The target is the SH2 domain of human SH2 domain-containing protein 4A.

Target sequence: WFHGILTLKKANELLLSTGMPGSFLIRVSERIKGYALSYLSEDGCKHFLIDASADAYSFLGVDQLQHATLADLVEYHKEEPITSLGKELLLYPC

Starting binder sequence: SNSNEEAEEERIIFEMPALGEKVAKLMKKKGLSVKKVKKLLKAKTLAEKKAAYEELKKMYEALQ

Predicted complex (target, then binder):
């Protein structure tokens, strides 16, 4: 699920090609100079900034929960939604 | 091709989840329904996402 440098447009194309809500990937965005999680929902693609400060990973501005690694963040969100209102579960590695 | 417009659209797309959570949190604190926030976060096209972003900003400022 880790893709290195990947543009927003290419992330959207990859996710839409799966046709499976719950498809996800982590990428490096050169525009934001950081990690992003890209996700296919039933309503289209979503993109979340990952805060990598303080030697931990969290979703910037979404919650305060920190994970020691990107793999820990992914494992946690297999069963716990990313947002309080959404149904974002990381089901299908892209 | 409009690189300034693409940068603005990408910024909105990355900011939407955080803004949605801020508005939802404030509405829940005040005992208000989050149904409108849920609908705005389901915007599909870039035009719809841009409109939803502006509405979420308006709601956030009104709840401060």
């Amino acid at each position: 699920w880790f893709h290195g440098i990947l543009t927003l447009k290419k992330a959207n194309e990859l996710l839409l090609s799966t046709g499976m809500p719950g498809s996800f990937l982590i990428r490096v965005s050169e525009r934001i100079k950081g990690y992003a999680l890209s996700y296919l929902s039933e309503d289209g693609c979503k993109h979340f900034l990952i805060d990598a400060s303080a030697d931990a990973y969290s979703f910037l501005g979404v919650d305060q929960l920190q994970h020691a690694t990107l793999a820990d963040l992914v494992e946690y969100h297999k069963e716990e939604p990313i947002t309080s209102l959404g149904k974002e579960l990381l089901l299908y590695p892209c | 091709s409009n690189s300034n417009e693409e940068a603005e659209e990408e910024r909105i797309i990355f900011e939407m989840p955080a803004l949605g959570e801020k508005v939802a949190k404030l509405m829940k604190k005040k005992g208000l329904s989050v149904k409108k926030v849920k609908k705005l976060l389901k915007a599909k096209t870039l035009a719809e996402k841009k409109a939803a972003y502006e509405e979420l900003k308006k709601m956030y400022e009104a709840l401060q």

All structures and outcomes here are computed predictions, not laboratory measurements.

## Candidate 1: Lys49

Arginine in place of the binder's Lys49 leaves predicted binding unchanged, so the starting design remains the baseline, the best design so far. Neither side chain makes lasting contact with the target from this spot in helix 3, which probably explains why either positive residue will do.

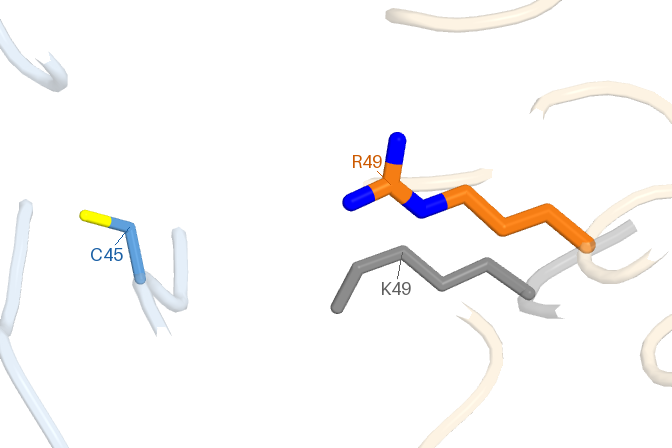
Arginine (orange) in place of Lys49 (gray), with the target's Cys45 in blue. Each close-up shows one of several predicted models, with close polar atoms joined by dashes; the description keeps to bonds found in a majority of the models.

## Candidate 2: Glu21 and Lys44

With phenylalanine in place of Glu21 and glutamine in place of Lys44, predicted binding is much weaker, and both are dropped. In the baseline, Glu21 in helix 1 lies against the target's Val62, Thr83 and Ser84, hydrogen bonding to the serine's side chain and backbone. Lys44, in a loop, touches the target's Asp43. Phenylalanine cannot make those hydrogen bonds, but the candidate has no reliable bound structure, and neither mutation can be blamed alone.

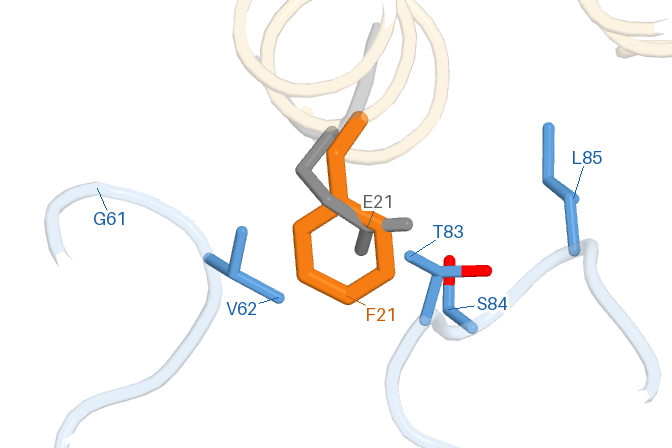
Phenylalanine in place of Glu21, overlaid on the baseline pose near the target's Val62, Thr83 and Ser84.

## Candidate 3: Glu21 and Lys38

Leucine in place of Glu21, together with isoleucine in place of Lys38, is expected to reduce affinity greatly. The baseline stays. Leucine lacks the oxygens that bond to the target's Ser84, and isoleucine is shorter than the helix 2 lysine that rests against the target's Leu85. Either change could matter, and the new contacts are too uncertain to read.

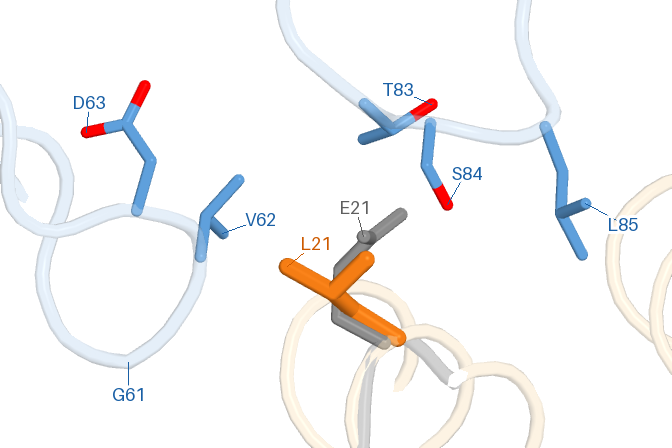
Leucine in place of Glu21, overlaid on the baseline pose near the target's Val62, Ser84 and Leu85.

## Candidate 4: Glu21 and Leu41

This candidate pairs phenylalanine in place of Glu21 with isoleucine in place of Leu41. Predicted binding is sharply reduced, and neither is kept. Again the binder cannot be placed reliably. Leu41, in helix 2, only grazes the target's Leu85, so suspicion falls on the loss of Glu21, common to all three paired candidates, although none isolates it.

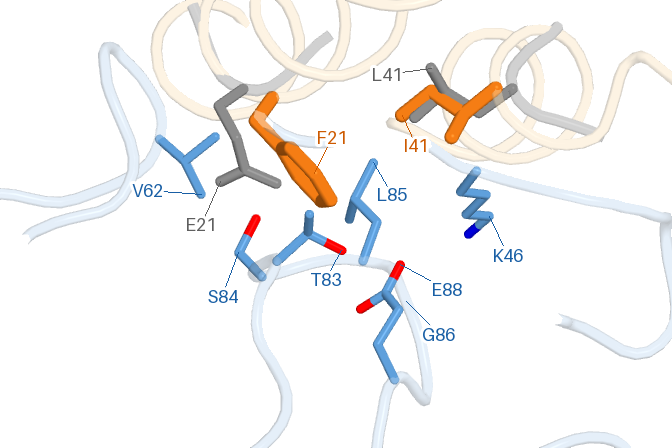
Phenylalanine in place of Glu21 and isoleucine in place of Leu41, overlaid on the baseline pose near the target's Val62, Ser84 and Leu85.

## Candidate 5: Lys44

Predicted binding is about the same with isoleucine in place of Lys44, and the lysine stays. Its contact with the target's Asp43 becomes a faint touch with isoleucine. A positive charge here appears dispensable, even beside an acidic residue.

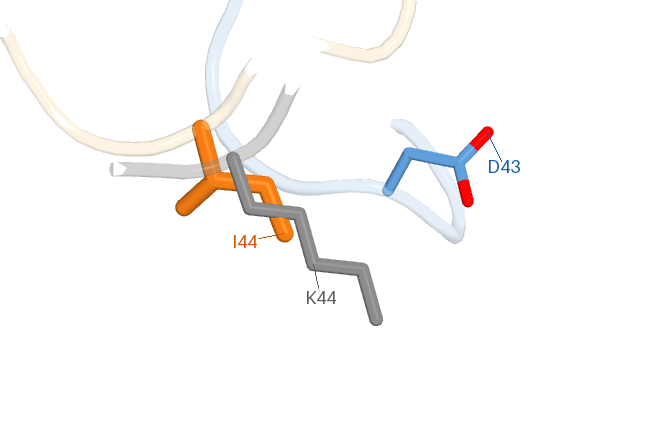
Isoleucine in place of Lys44, beside the target's Asp43.

## Candidate 6: Asn4 and Pro17

Aspartate in place of Asn4 and asparagine in place of Pro17 improve predicted binding, and both enter the baseline. Both lie in helix 1. Where Asn4 had no stable partner, Asp4 forms a salt bridge with the target's Arg31. Asn17 retains proline's contact with the target's Phe48 and adds a hydrogen bond to the backbone of neighbouring His47. Removing proline may also relieve strain in the helix.

Other contacts shift: the binder's Ser3 and Glu6 now engage the target's Arg31 and Leu8 respectively, while the binder's Glu10 leaves Arg31 and its Ala18 leaves the target's Gly61. The gain cannot be assigned to either mutation alone.

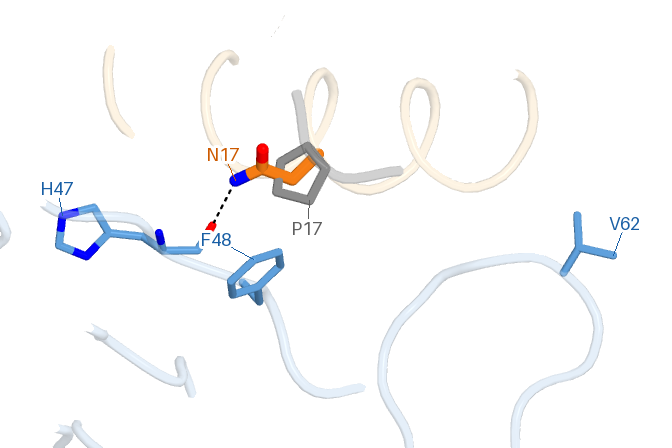
Asparagine in place of Pro17, with the target's His47, Phe48 and Val62.

## Candidate 7: Lys42

Glycine in place of Lys42 makes no appreciable difference to predicted binding and is not adopted. In this baseline the lysine, in helix 2, only brushes the target's Asp43, so there is probably little to lose when glycine gives up that contact.

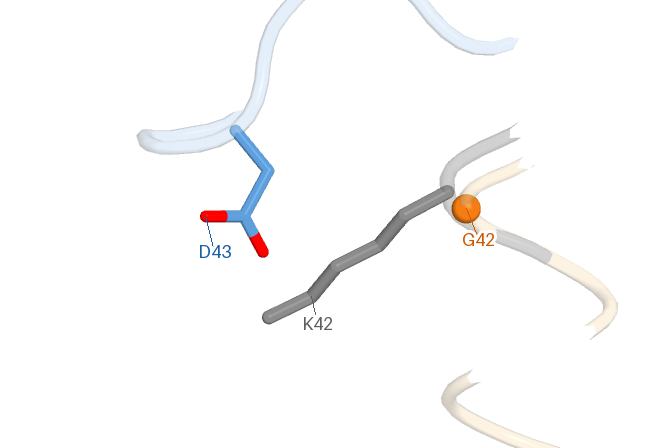
Glycine in place of Lys42, with the target's Asp43.

## Candidate 8: Glu6 and Glu10

With aspartate in place of Glu6 and alanine in place of Glu10, predicted binding is far weaker, so both helix 1 glutamates stay. Glu6 hydrogen bonds to the target's backbone at Leu8 and Lys9. Glu10 forms a salt bridge with the target's Arg27, hydrogen bonds to its Ser29, and lies against its Leu8 and Ile32.

The replacements make only glancing contact. Aspartate keeps the charge but may be too short, while alanine has no polar group to offer. How the loss divides between them is unknown.

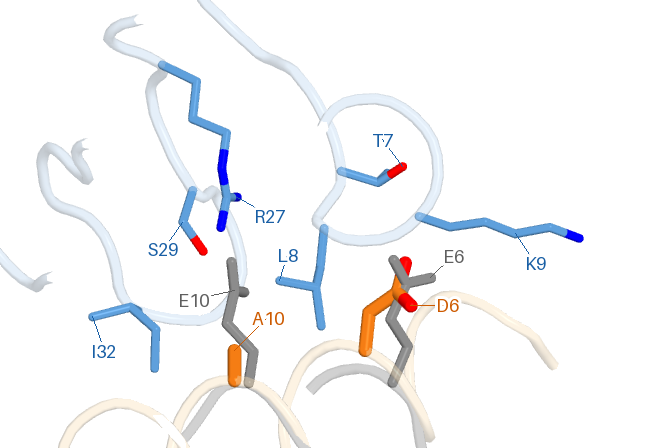
Aspartate in place of Glu6 and alanine in place of Glu10, with the target's Leu8, Lys9, Arg27 and Ser29.

## Candidate 9: Glu21

Tyrosine in place of Glu21 is expected to reduce affinity, and the baseline holds. The ring reaches the target's Phe48, Val62, Thr83 and Leu85, but the hydrogen bonds to its Ser84 disappear. With position 21 changed on its own, the likely lesson is that broader packing does not make up for well-placed polar contacts. That reading also fits the earlier phenylalanine and leucine candidates.

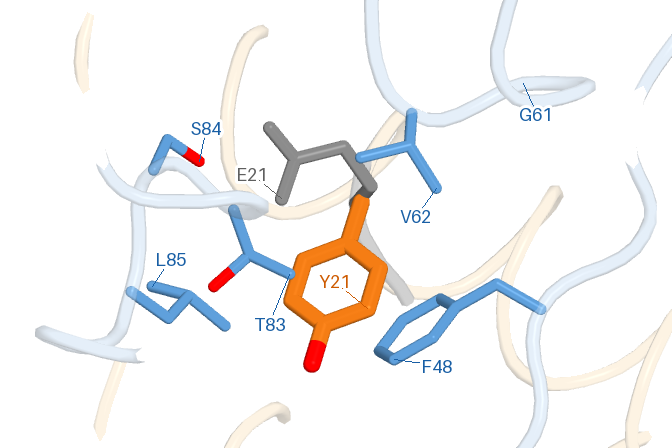
Tyrosine in place of Glu21, with the target's Phe48, Val62, Thr83, Ser84 and Leu85.

## Candidate 10: Lys25

Leucine in place of Lys25 leaves predicted binding essentially level and is set aside. This helix 1 lysine hydrogen bonds to the backbone of the target's Val62, whereas leucine just skims the target's Ser84. Not every modelled hydrogen bond is important; a flexible lysine may be nearly as well satisfied by water.

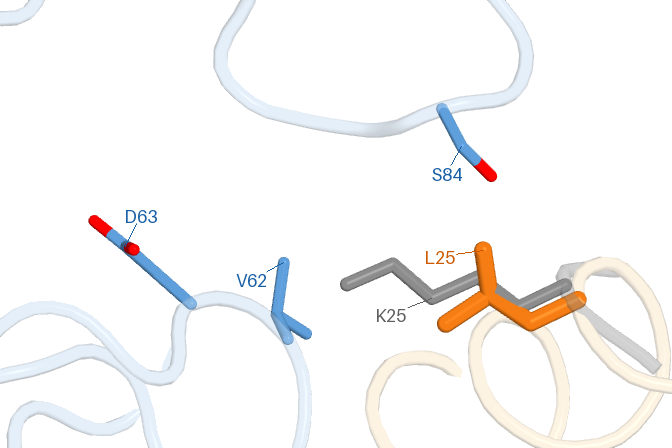
Leucine in place of Lys25, with the target's Val62, Asp63 and Ser84.

## Candidate 11: Phe14

With tyrosine in place of Phe14, predicted binding is stronger, and this becomes the baseline. Both rings project from helix 1 against the target's Ile32, His47, Phe48 and Leu49, though tyrosine no longer touches its Ala36. This largely nonpolar patch seems to suit an aromatic ring. The added hydroxyl shows no hydrogen bond to the target, so the contacts do not explain the gain.

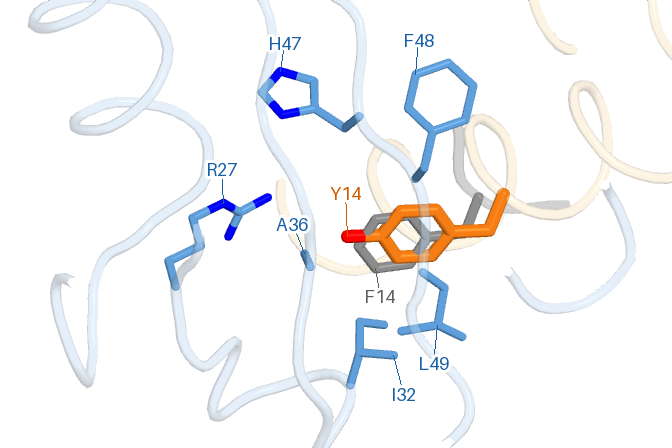
Tyrosine in place of Phe14, with the target's Arg27, Ile32, Ala36, His47, Phe48 and Leu49.

## Candidate 12: Ile13

Glycine in place of Ile13 greatly reduces predicted binding and is discarded. Isoleucine sits against the target's Leu8 and His47, and glycine has no side chain to reach either. Lost packing is a plausible cause, and glycine's flexibility may also loosen helix 1.

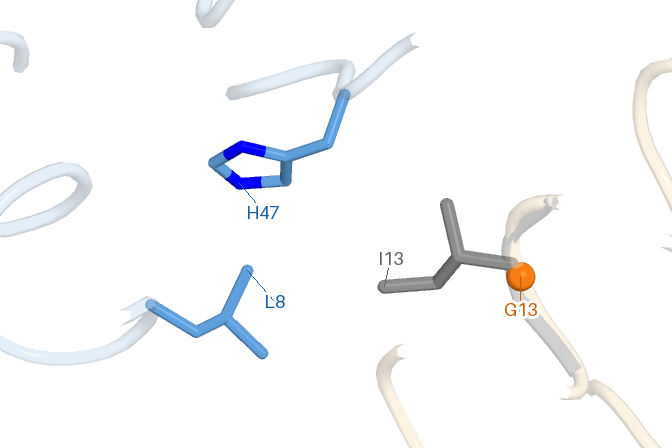
Glycine in place of Ile13, with the target's Leu8 and His47.

## Candidate 13: Leu41

Phenylalanine in place of Leu41 is expected to enhance affinity and is carried forward. Leucine makes only marginal contact with the target's Leu85, and phenylalanine has no persistent target contact at all. Direct contacts therefore offer no explanation. The larger ring might help settle helix 2 within the binder, but that is conjecture.

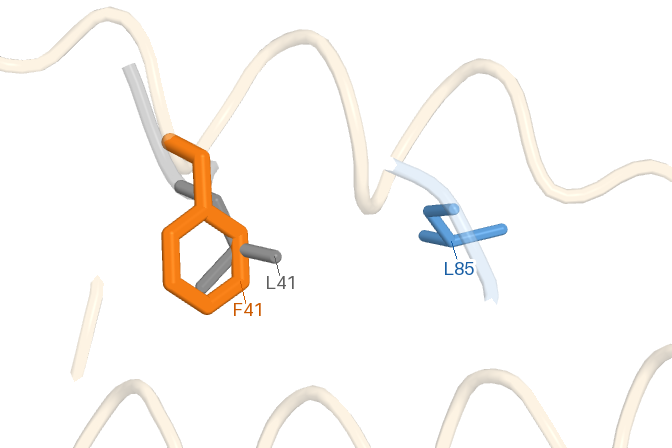
Phenylalanine in place of Leu41, with the target's Leu85.

## Candidate 14: Arg11

Predicted binding is unchanged with tryptophan in place of Arg11, so arginine remains. Both side chains lean from helix 1 onto the target's Ile32. The large ring finds no new partner, and arginine's hydrocarbon stem may already cover that residue adequately.

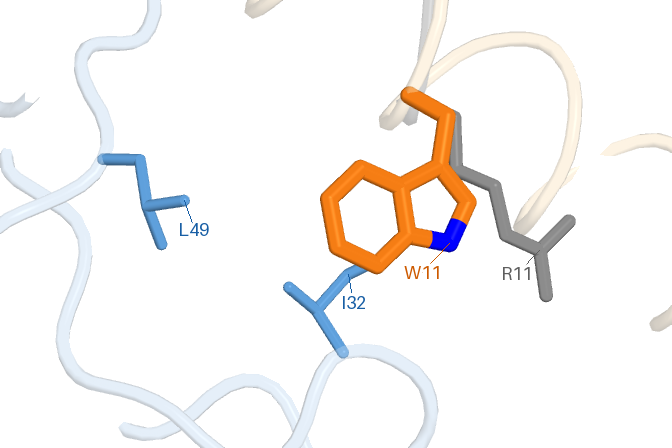
Tryptophan in place of Arg11, with the target's Ile32 and Leu49.

## Candidate 15: Lys44

Arginine in place of Lys44 has no clear effect on predicted binding, and the baseline stands. Each hydrogen bonds to the backbone of the target's Asp43. Together with the earlier isoleucine result, this suggests a tolerant loop position.

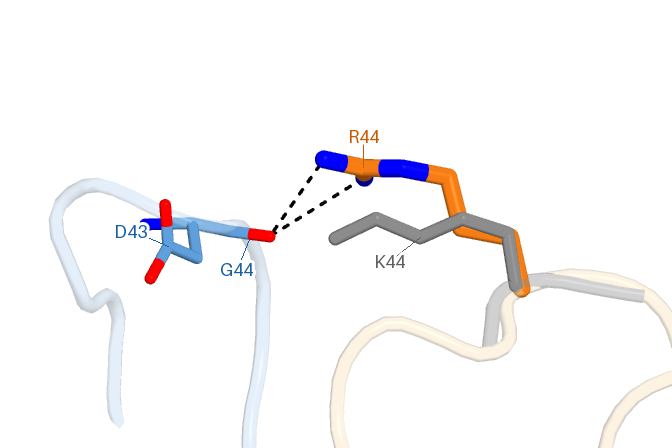
Arginine in place of Lys44, with the target's Asp43 and Gly44.

## Candidate 16: Ile13

With methionine in place of Ile13, predicted binding is much weaker, and isoleucine is retained. Methionine touches the same target residues, Leu8 and His47, so the contacts alone do not account for the drop. Since glycine also fares badly, the site may need isoleucine's compact, branched shape as well as a nonpolar surface.

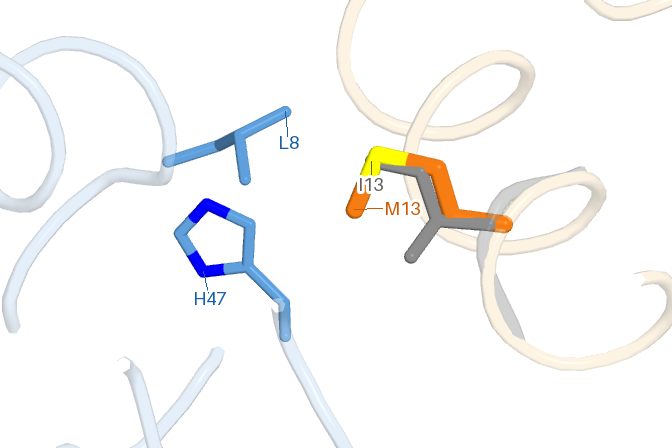
Methionine in place of Ile13, with the target's Leu8 and His47.

## Candidate 17: Ser3

Arginine in place of Ser3 leaves predicted binding about where it was and is not kept. Serine, at the start of helix 1, hydrogen bonds to the target's Arg31. The new arginine instead lies against Arg31, bringing like charges close. The added packing may offset the repulsion and lost bonds, or this position may simply contribute little.

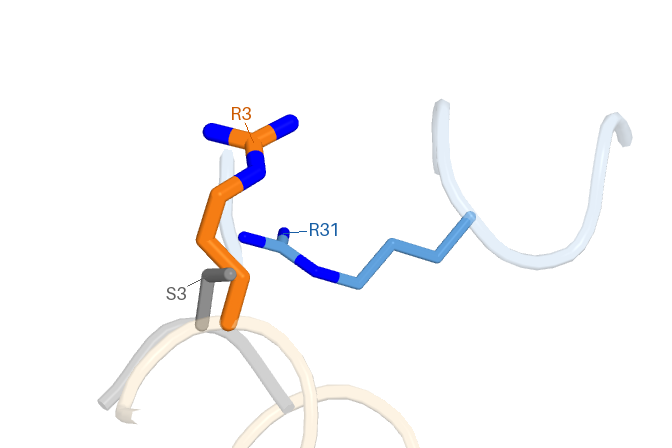
Arginine in place of Ser3, beside the target's Arg31.

## Candidate 18: Tyr14

Lysine in place of Tyr14 reduces predicted binding, so tyrosine stays. Lysine touches the target's Leu49 and Leu60 but gives up its Ile32, His47 and Phe48. The binder's Glu6 also loses its hydrogen bond to the backbone of the target's Leu8. A slender, charged chain probably covers this nonpolar patch less well than either aromatic ring.

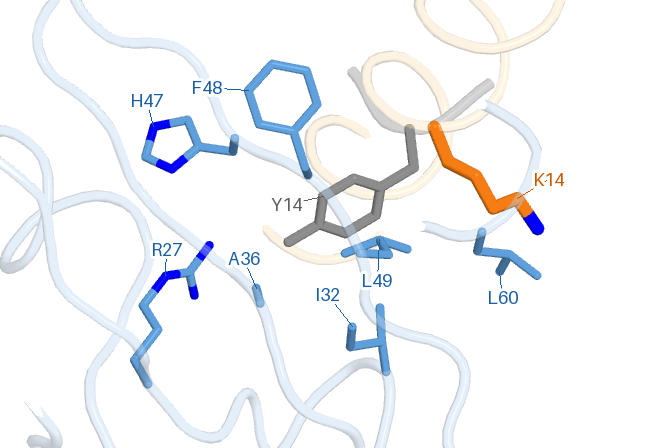
Lysine in place of Tyr14, with the target's Ile32, His47, Phe48, Leu49 and Leu60.

## The resulting design

The best design overall is candidate 13, with predicted binding much stronger than that of the start. It carries aspartate in place of Asn4, tyrosine in place of Phe14, asparagine in place of Pro17 and phenylalanine in place of Leu41.

Final binder sequence: SNSDEEAEEERIIYEMNALGEKVAKLMKKKGLSVKKVKKLFKAKTLAEKKAAYEELKKMYEALQ

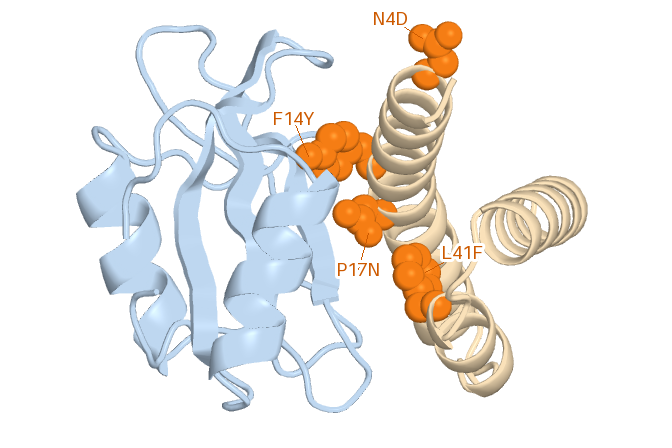
The final complex, with the target in pale blue, the binder in pale orange and the side chains that differ from the start as orange spheres.

## What this target wants

The predictions favor an interface carried mainly by the binder's helix 1, with a nonpolar centre between polar anchors. At the centre, they favor isoleucine at position 13, against the target's Leu8 and His47, and an aromatic ring at 14, preferably tyrosine, against its Ile32, His47, Phe48 and Leu49.

On one side, the binder's Glu6 reaches the target's backbone at Leu8 and Lys9, and Glu10 meets the target's Arg27 and Ser29; the evidence supports these glutamates as a pair. On the other, the binder's Glu21 hydrogen bonds to the target's Ser84. Asp4 and Asn17 are favored together, facing the target's Arg31 and His47 backbone respectively. Phenylalanine is preferred at binder position 41, for reasons the contacts leave open. The binder's Ala24, Val34, Val37 and Lys38 surround the target's Leu85, but their individual importance is untested.

The substitutions tried at binder positions 3, 11, 25, 42, 44 and 49 make little predicted difference. The predictions argue against glycine or methionine at 13, lysine at 14, trimming both Glu6 and Glu10, and trading Glu21's hydrogen bonds for a bulky aromatic or nonpolar side chain.